# A nanobody against a SufE family protein

Our starting design is a nanobody that lies across a mostly helical face of its target, a SufE family protein from Candidatus Karelsulcia muelleri. All the structures are computer models, and every effect on binding is predicted from them, not measured.

Target sequence: MNSHSLIHREKQILHIFSTLKSKKNISKYLIYVGKKINYSPFFLNKNNLLSGCQTKIWLFFFYKKKYLFILSYSDSIIIRALTFFLTKIYSNNLPLNIINYSSVLLKNKILKSFFSNQKNNALQIIINRIRYQAVKSLI

Starting nanobody: QVQLVESGGGLVQPRGSLRLSCAASGFTVNDALTSWYRQAPGKEREMVSTILPGDNTTNYSDSVKGRFTISRDNAKNTVYLHMNSLKPEDTAVYYCNATLMLPGPWGQGTQVTVSS

This is the structural model for those sequences.
């Protein structure tokens, strides 16, 4: 259990991208990661599908004791990888810690460029959905 | 158990050459993003070079471009840093680090000393 680690996890993930420097290198790495992400057909139903995104993004939530766990998938390889990294920042945490955390991933200029103006909302929609789930578990 | 071990450091004259090795165990080095860093006494650790998994794309800091070459030998499960035209400013402990999809292990470091 590492409820204080969200900022540490995000720093580690952002550091990976800083070593790649260019959008080209980051794209190659995101494609590599996205191809390795497995999915279960059980998760790929419309109840798990995020609304408001042009790219299909699925989020699946479950609790183990008090901890919220998050699985994700997308039909876009690059978005699949980015969503994976985002869920790894938040997943396996207490809901209160999730609600109180503000990710800076969206503010990274190179990563932001993988989301078009239509798709810039995707990461924010994902974060909002995660926070909503965490709030619900406290009610 | 996932592990990285650096070797090949030593004392070398200016304009000399060294080859550092980063031997991986417990994982396949071709699956990892592998980076070389260095840290001189009293300085912050800095990235030197990176090699991407699978396709051998490489990246270098400006301070080493044209002098250093990173490479991977999948048969030996090892990443190399070939250092040429060495300068006293290259004196540092050199570390390798692997990322497999999430941040992974660091080696313990190998000392490179370039005599003034």
């Amino acid at each position: 259990m590492n409820s204080h680690s969200l900022i540490h996890r995000e720093k580690q993930i952002l550091h990976i991208f800083s070593t790649l420097k260019s959008k080209k290198n980051i794209s190659k790495y995101l494609i590599y990661v996205g191809k390795k992400i497995n999915y279960s057909p059980f998760f790929l139903n419309k109840n798990n599908l995020l609304s408001g995104c042009q790219t299909k993004i699925w989020l699946f939530f479950f609790y183990k004791k008090k901890y919220l766990f998050i699985l994700s998938y997308s039909d876009s390889i690059i978005i699949r990888a980015l969503t994976f990294f985002l869920t790894k920042i938040y997943s396996n945490n207490l809901p209160l810690n999730i609600i109180n955390y503000s990710s800076v991933l969206l503010k990274n200029k190179i990563l932001k460029s993988f989301f078009s103006n239509q798709k810039n909302n995707a990461l924010q929609i994902i974060i909002n959905r995660i926070r909503y789930q965490a709030v619900k578990s406290l009610i | 158990q996932v592990q990285l071990v650096e070797s090949g450091g030593g004392l070398v004259q200016p304009r000399g050459s060294l080859r550092l090795s980063c031997a991986a165990s417990g994982f396949t080095v071709n699956d990892a993003l592998t980076s070389w860093y260095r840290q001189a006494p009293g300085k912050e650790r800095e990235m030197v070079s990176t090699i991407l998994p699978g396709d051998n794309t490489t990246n270098y800091s400006d301070s080493v471009k044209g002098r250093f070459t990173i490479s991977r030998d999948n048969a030996k499960n090892t990443v190399y840093l070939h250092m040429n035209s060495l300068k006293p400013e290259d004196t540092a402990v050199y570390y390798c680090n692997a990322t497999l999809m999430l941040p992974g292990p660091w080696g313990q470091g190998t000392q490179v000393t370039v005599s003034s």

Numbering runs sequentially along each chain, without an antibody scheme. In CDR1, Asp31 hydrogen-bonds to the target's Tyr32, and Leu33 rests on its Leu20 and Tyr29. In CDR2, Leu52 and Pro53 cover the target's Leu20, Lys28, Tyr29 and Tyr32, while Thr57 and Asn59 add hydrogen bonds. CDR3 reaches from the target's Gln12 and Ile16 over to Phe84, Phe85 and Lys88, and framework Tyr37 meets the target's His15.

## The loops on the helical face

We begin with Leu33→Tyr/Pro53→Met, and the predicted verdict is greatly reduced binding. Both original residues lie against the target's Tyr29, and the variant finds no convincing way to dock. Larger side chains may crowd this spot, though we can't tell which is responsible. We keep the starting design.

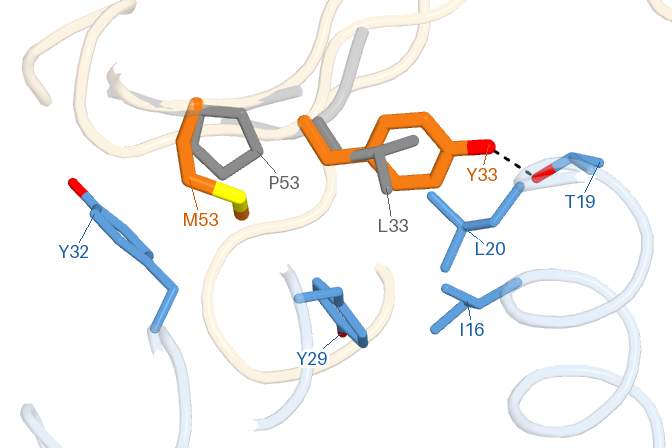
Leu33→Tyr/Pro53→Met near the target's Leu20, Tyr29 and Tyr32, with old side chains gray, new ones orange and target residues blue. Dashes in these pictures mark polar contacts in a single prediction; a bond that most other predictions lack is treated as absent in the text.

Next, the Asp31→Glu/Pro103→Asn variant's modelled grip is far tighter than before. Glu31 keeps the backbone hydrogen bond to the target's Tyr32 but drops aspartate's other bond there. Asn103 gives up proline's packing on the target's Gln12 and Ile16. Nearby, Met101 gains a backbone hydrogen bond to the target's Tyr29, and Leu102 reaches its Ile13. Perhaps removing the rigid proline lets CDR3 settle, but neither substitution is tested alone. We carry both forward.

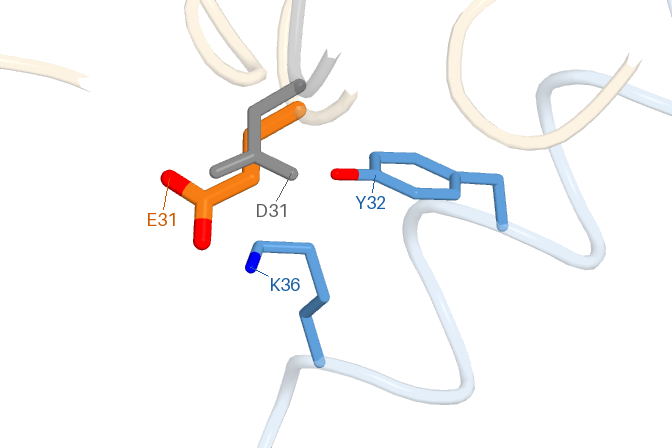
Asp31→Glu beside the target's Tyr32 and Lys36.

Our model estimates that Leu102→Tyr boosts binding. This CDR3 residue loses the target's Ile13 but stays on Phe84, Phe85 and Lys88, where a ring plausibly suits the aromatic neighbors and the lysine's hydrocarbon stem. Elsewhere, Thr57 stops packing on the target's Lys28, while salt bridges form from Glu31 to the target's Lys36 and from Asp55 to its Lys28. Tyr102 joins the best design so far.

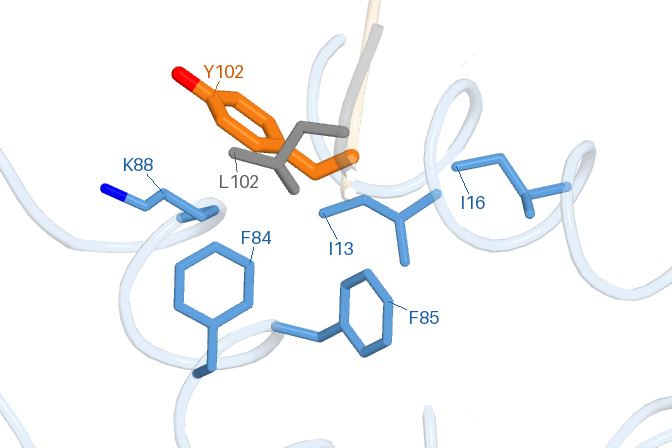
Leu102→Tyr among the target's Ile13, Phe84, Phe85 and Lys88.

If you now make Leu52→Ile/Pro53→Met, predicted binding goes down sharply. Ile52 holds the target's Leu20 and Asn25 but loses Lys28, and Met53 touches the same tyrosines as proline did. Such small contact changes hardly explain the drop; proline may be shaping CDR2. We keep neither substitution.

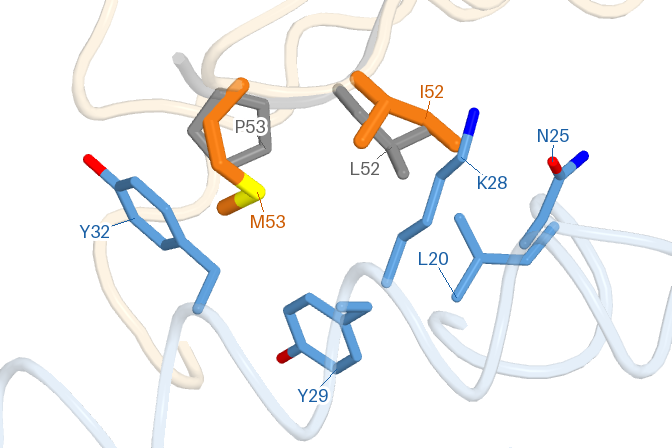
Leu52→Ile/Pro53→Met facing the target's Leu20, Asn25, Lys28, Tyr29 and Tyr32.

For Thr99→Val in CDR3, computed binding is about steady. Valine swaps a hydroxyl for a methyl and sits on the target's Ile16 just as threonine does, so shape seems to matter more than polarity here. The best design so far stands.

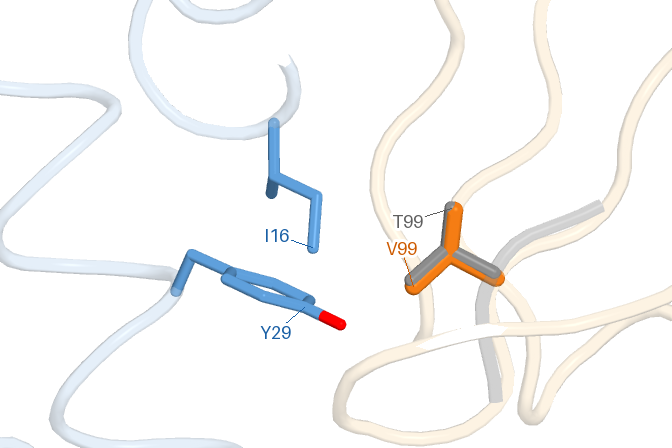
Thr99→Val near the target's Ile16 and Tyr29.

## Around the target's Thr19 and Leu20

The predicted verdict on Ser35→Thr/Asn59→Thr/Tyr102→Arg is reduced binding. Position 35 only grazes the target's Thr19 either way. Thr59 preserves the hydrogen bond to that residue's backbone and adds packing on the target's Leu20 and Lys21. Arg102, though, leaves the target's Phe84, Phe85 and Lys88, and merely brushes Ile16. That lost packing is the likeliest cost, and we set the variant aside.

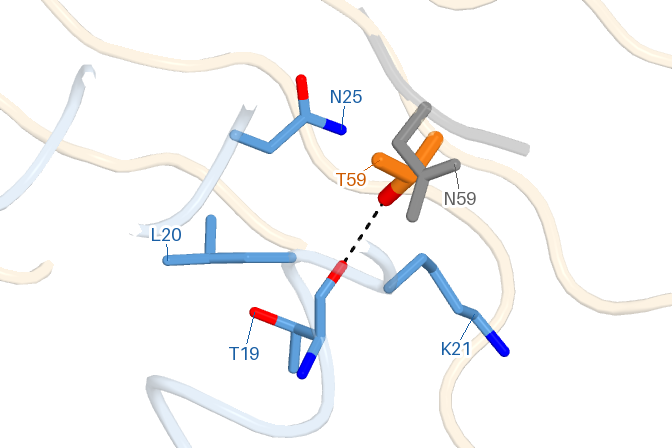
Asn59→Thr beside the target's Thr19, Leu20, Lys21 and Asn25.

The Glu31→Gly/Leu33→Arg/Asn59→Ile variant's modelled grip is much looser. Glycine keeps the backbone bond to the target's Tyr32 but cannot form the salt bridge to Lys36. Arg33 leaves the target's Leu20, retains Tyr29 and reaches Ile16 and Thr19. Ile59 trades its hydrogen bond for packing. The whole binder shifts and Thr99 loses the target's Ile16, so blame is hard to assign. Nothing is kept.

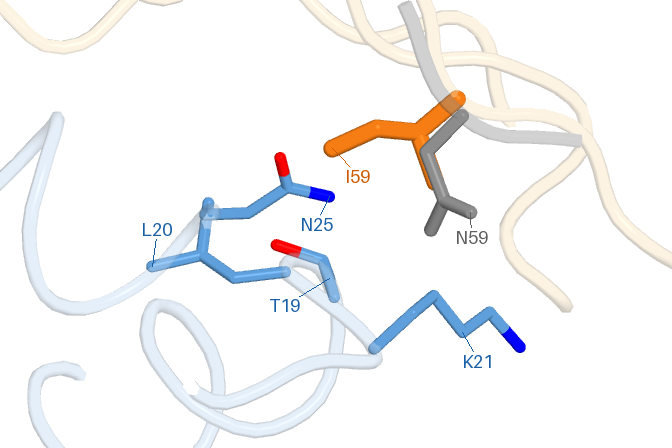
Asn59→Ile beside the target's Thr19, Leu20, Lys21 and Asn25.

Our model estimates that Leu52→Ile/Asn59→Phe/Thr99→Val strengthens binding. Phe59 gives up the backbone bond to the target's Thr19 and lies on Leu20 and Asn25. Ile52 exchanges the target's Lys28 for Tyr29, and Val99 stays on Ile16. Tyr37 moves its hydrogen bond from the target's His15 to Thr19, while Asn97 takes up His15. Since valine alone made little difference, better nonpolar cover around the target's Leu20 is a reasonable guess. We adopt all three.

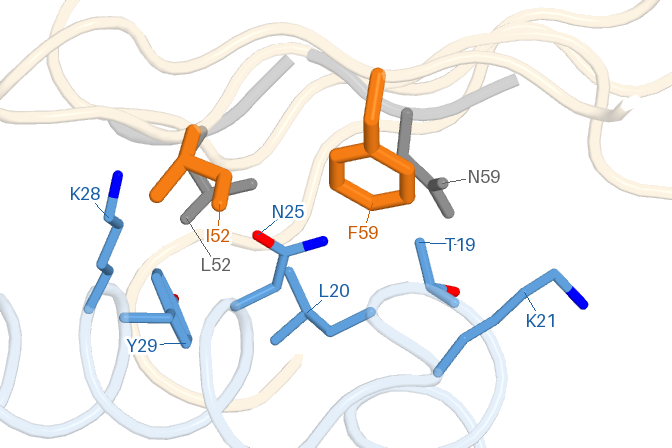
Leu52→Ile/Asn59→Phe around the target's Leu20, Asn25 and Tyr29.

## Around the target's tyrosines and phenylalanines

If you make Asn30→Ser/Ile52→Tyr/Gly54→Leu, expected binding falls steeply. Asn30 and Gly54 only skim the target's Tyr32, whereas Ile52 nestles against its Leu20, Asn25 and Tyr29. No reliable complex emerges, possibly because tyrosine overfills that space or CDR2 needs glycine's flexibility. We pass on these.

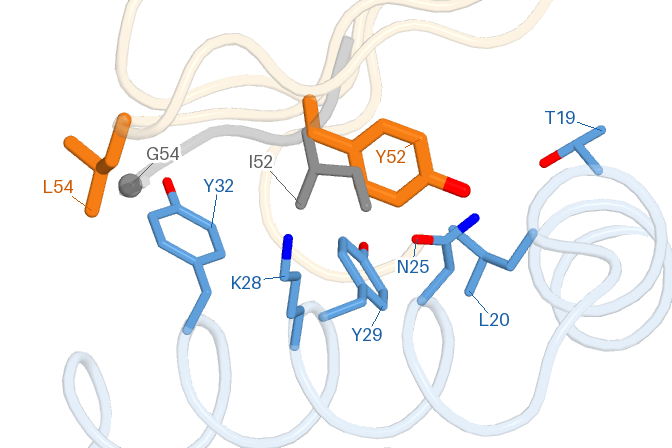
Ile52→Tyr/Gly54→Leu near the target's Leu20, Asn25, Tyr29 and Tyr32.

For Leu33→Arg/Leu100→Phe, predicted binding is far lower, and the placement is uncertain. Leu100 scarcely meets the target's Tyr29, but Leu33 packs on both that ring and Leu20. A charged arginine probably suits this greasy patch poorly, although phenylalanine's bulk may contribute. Both leucines stay.

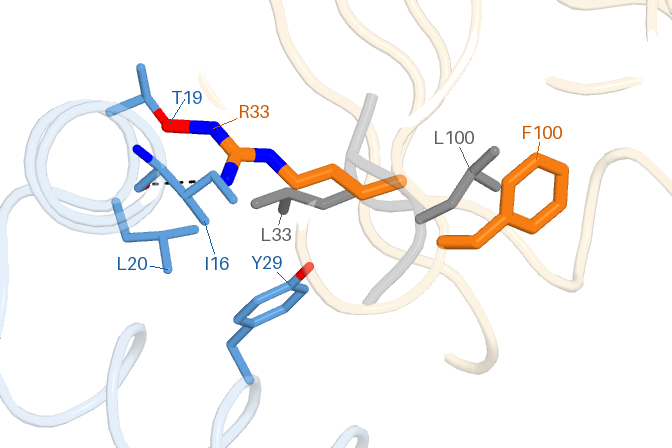
Leu33→Arg/Leu100→Phe near the target's Ile16, Leu20 and Tyr29.

The computed verdict on Tyr102→Phe is greatly reduced binding, with no trustworthy docking. Only a hydroxyl is removed, and tyrosine shows packing on the target's Phe84, Phe85 and Lys88 but no hydrogen bond. Leucine also docked here earlier, so the contacts leave this unexplained. We keep tyrosine.

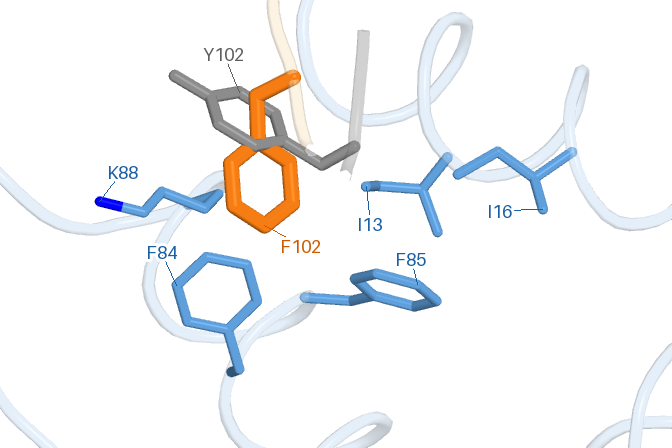
Tyr102→Phe, laid onto the earlier design's pose, near the target's Phe84, Phe85 and Lys88.

## The polar contacts and their neighbors

The Pro53→Trp/Asn97→Leu variant's predicted grip is far weaker, and it has no dependable orientation. Tryptophan may be too large for proline's seat on the target's Tyr29 and Tyr32, and leucine's side chain cannot replace Asn97's hydrogen bond to the target's His15. We discard the pair.

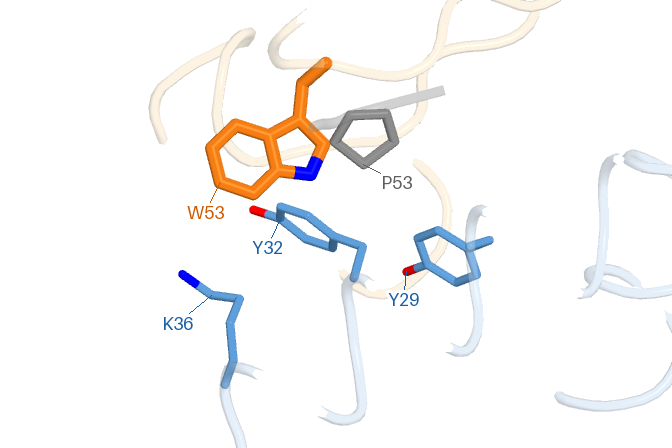
Pro53→Trp, laid onto the earlier design's pose, near the target's Tyr29 and Tyr32.

Our model estimates that Pro53→Val/Asp55→Trp/Thr57→Glu greatly diminishes binding. It replaces the proline along with Asp55 and Thr57, which hold the target's Lys28 by a salt bridge and a hydrogen bond. Glutamate could in principle pair with that lysine, but the model cannot place the variant with confidence. CDR2 stays as it is.

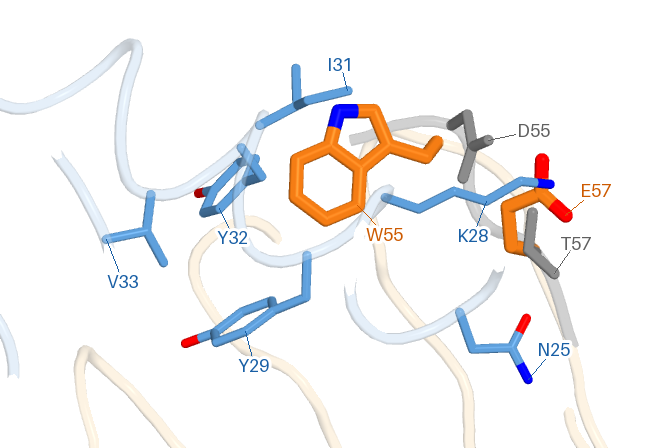
Asp55→Trp/Thr57→Glu, laid onto the earlier design's pose, near the target's Lys28 and Tyr32.

If you make Phe59→Asn/Met101→Gln, modelled binding drops a long way. Asn59 regains the backbone bond to the target's Thr19 but gives up Leu20 and Asn25. Gln101 keeps only the target's Phe84, losing Val33, Lys36 and the backbone bond to Tyr29. Tyr102 also slips off the target's Phe84. Asn59 served in earlier leading designs, so I suspect mainly the polar glutamine on a nonpolar patch. Neither is retained.

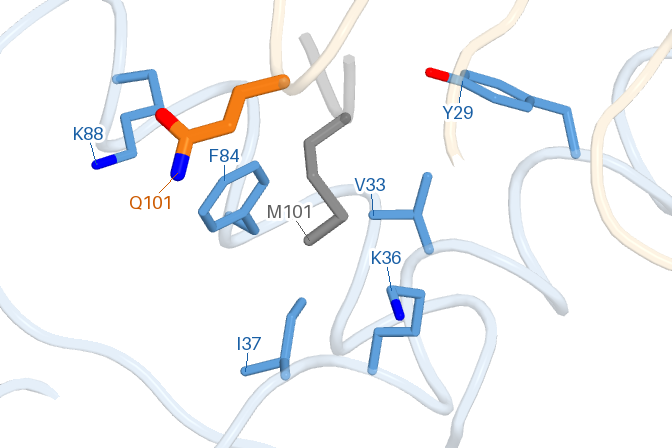
Met101→Gln among the target's Tyr29, Val33, Lys36 and Phe84.

## The rim and center of the Leu20 patch on the target

For Phe59→Tyr, predicted binding is lower. The ring leaves the target's Leu20 and Asn25 for the loop residue Lys21, perhaps to keep its hydroxyl in water. New contacts from Leu33 and Thr50 to the target's Thr19 apparently don't compensate. Phenylalanine stays.

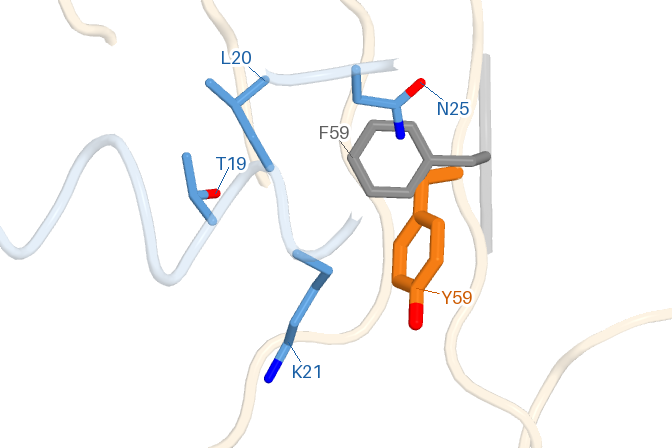
Phe59→Tyr near the target's Leu20, Lys21 and Asn25.

The predicted verdict on Leu33→Ile/Asn103→Met is much weaker binding, without a credible docked structure. Isoleucine branches nearer the backbone and may fit the target's Leu20 and Tyr29 less well, while methionine replaces a polar residue lying against the target's Gln12. We can't separate the effects, and keep neither.

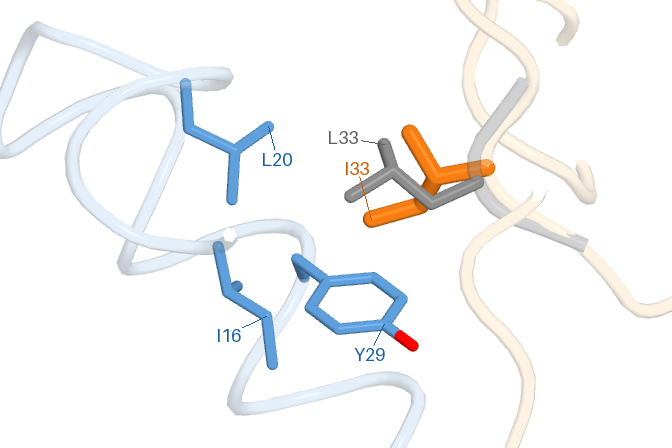
Leu33→Ile, laid onto the earlier design's pose, near the target's Ile16, Leu20 and Tyr29.

## What this surface asks of a binder

The best design overall carries Asp31→Glu/Leu52→Ile/Asn59→Phe/Thr99→Val/Leu102→Tyr/Pro103→Asn. Its interface is modelled confidently, and it is predicted to bind far better than the start.

Final nanobody: QVQLVESGGGLVQPRGSLRLSCAASGFTVNEALTSWYRQAPGKEREMVSTIIPGDNTTFYSDSVKGRFTISRDNAKNTVYLHMNSLKPEDTAVYYCNAVLMYNGPWGQGTQVTVSS

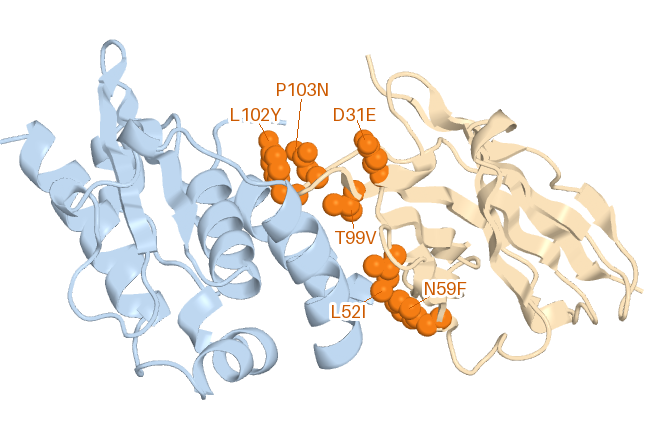
The whole final complex, with the target pale blue, the binder pale orange and side chains that differ from the start as orange spheres.

The predictions favor close nonpolar cover of the target's Leu20, Tyr29 and Tyr32, supplied by the binder's Leu33, Ile52, Pro53 and Phe59. In CDR3, they favor threonine or valine at 99 on the target's Ile16, Met101 across its Val33 and Phe84, and Tyr102 on its Phe84, Phe85 and Lys88.

Around that core, the favored design sets acidic Glu31 and Asp55 against the target's Lys36 and Lys28. Thr57, Tyr37 and Asn97 hydrogen-bond to the target's Lys28, Thr19 and His15 respectively, and Asn103 rests on its Gln12.

The predictions discourage replacing Leu33 or Pro53, adding bulk at 52, or putting glutamine at 101 or arginine at 102, although all of those come from combined substitutions. The isolated warnings concern a single hydroxyl: the models prefer phenylalanine to tyrosine at 59, and strongly prefer tyrosine to phenylalanine at 102.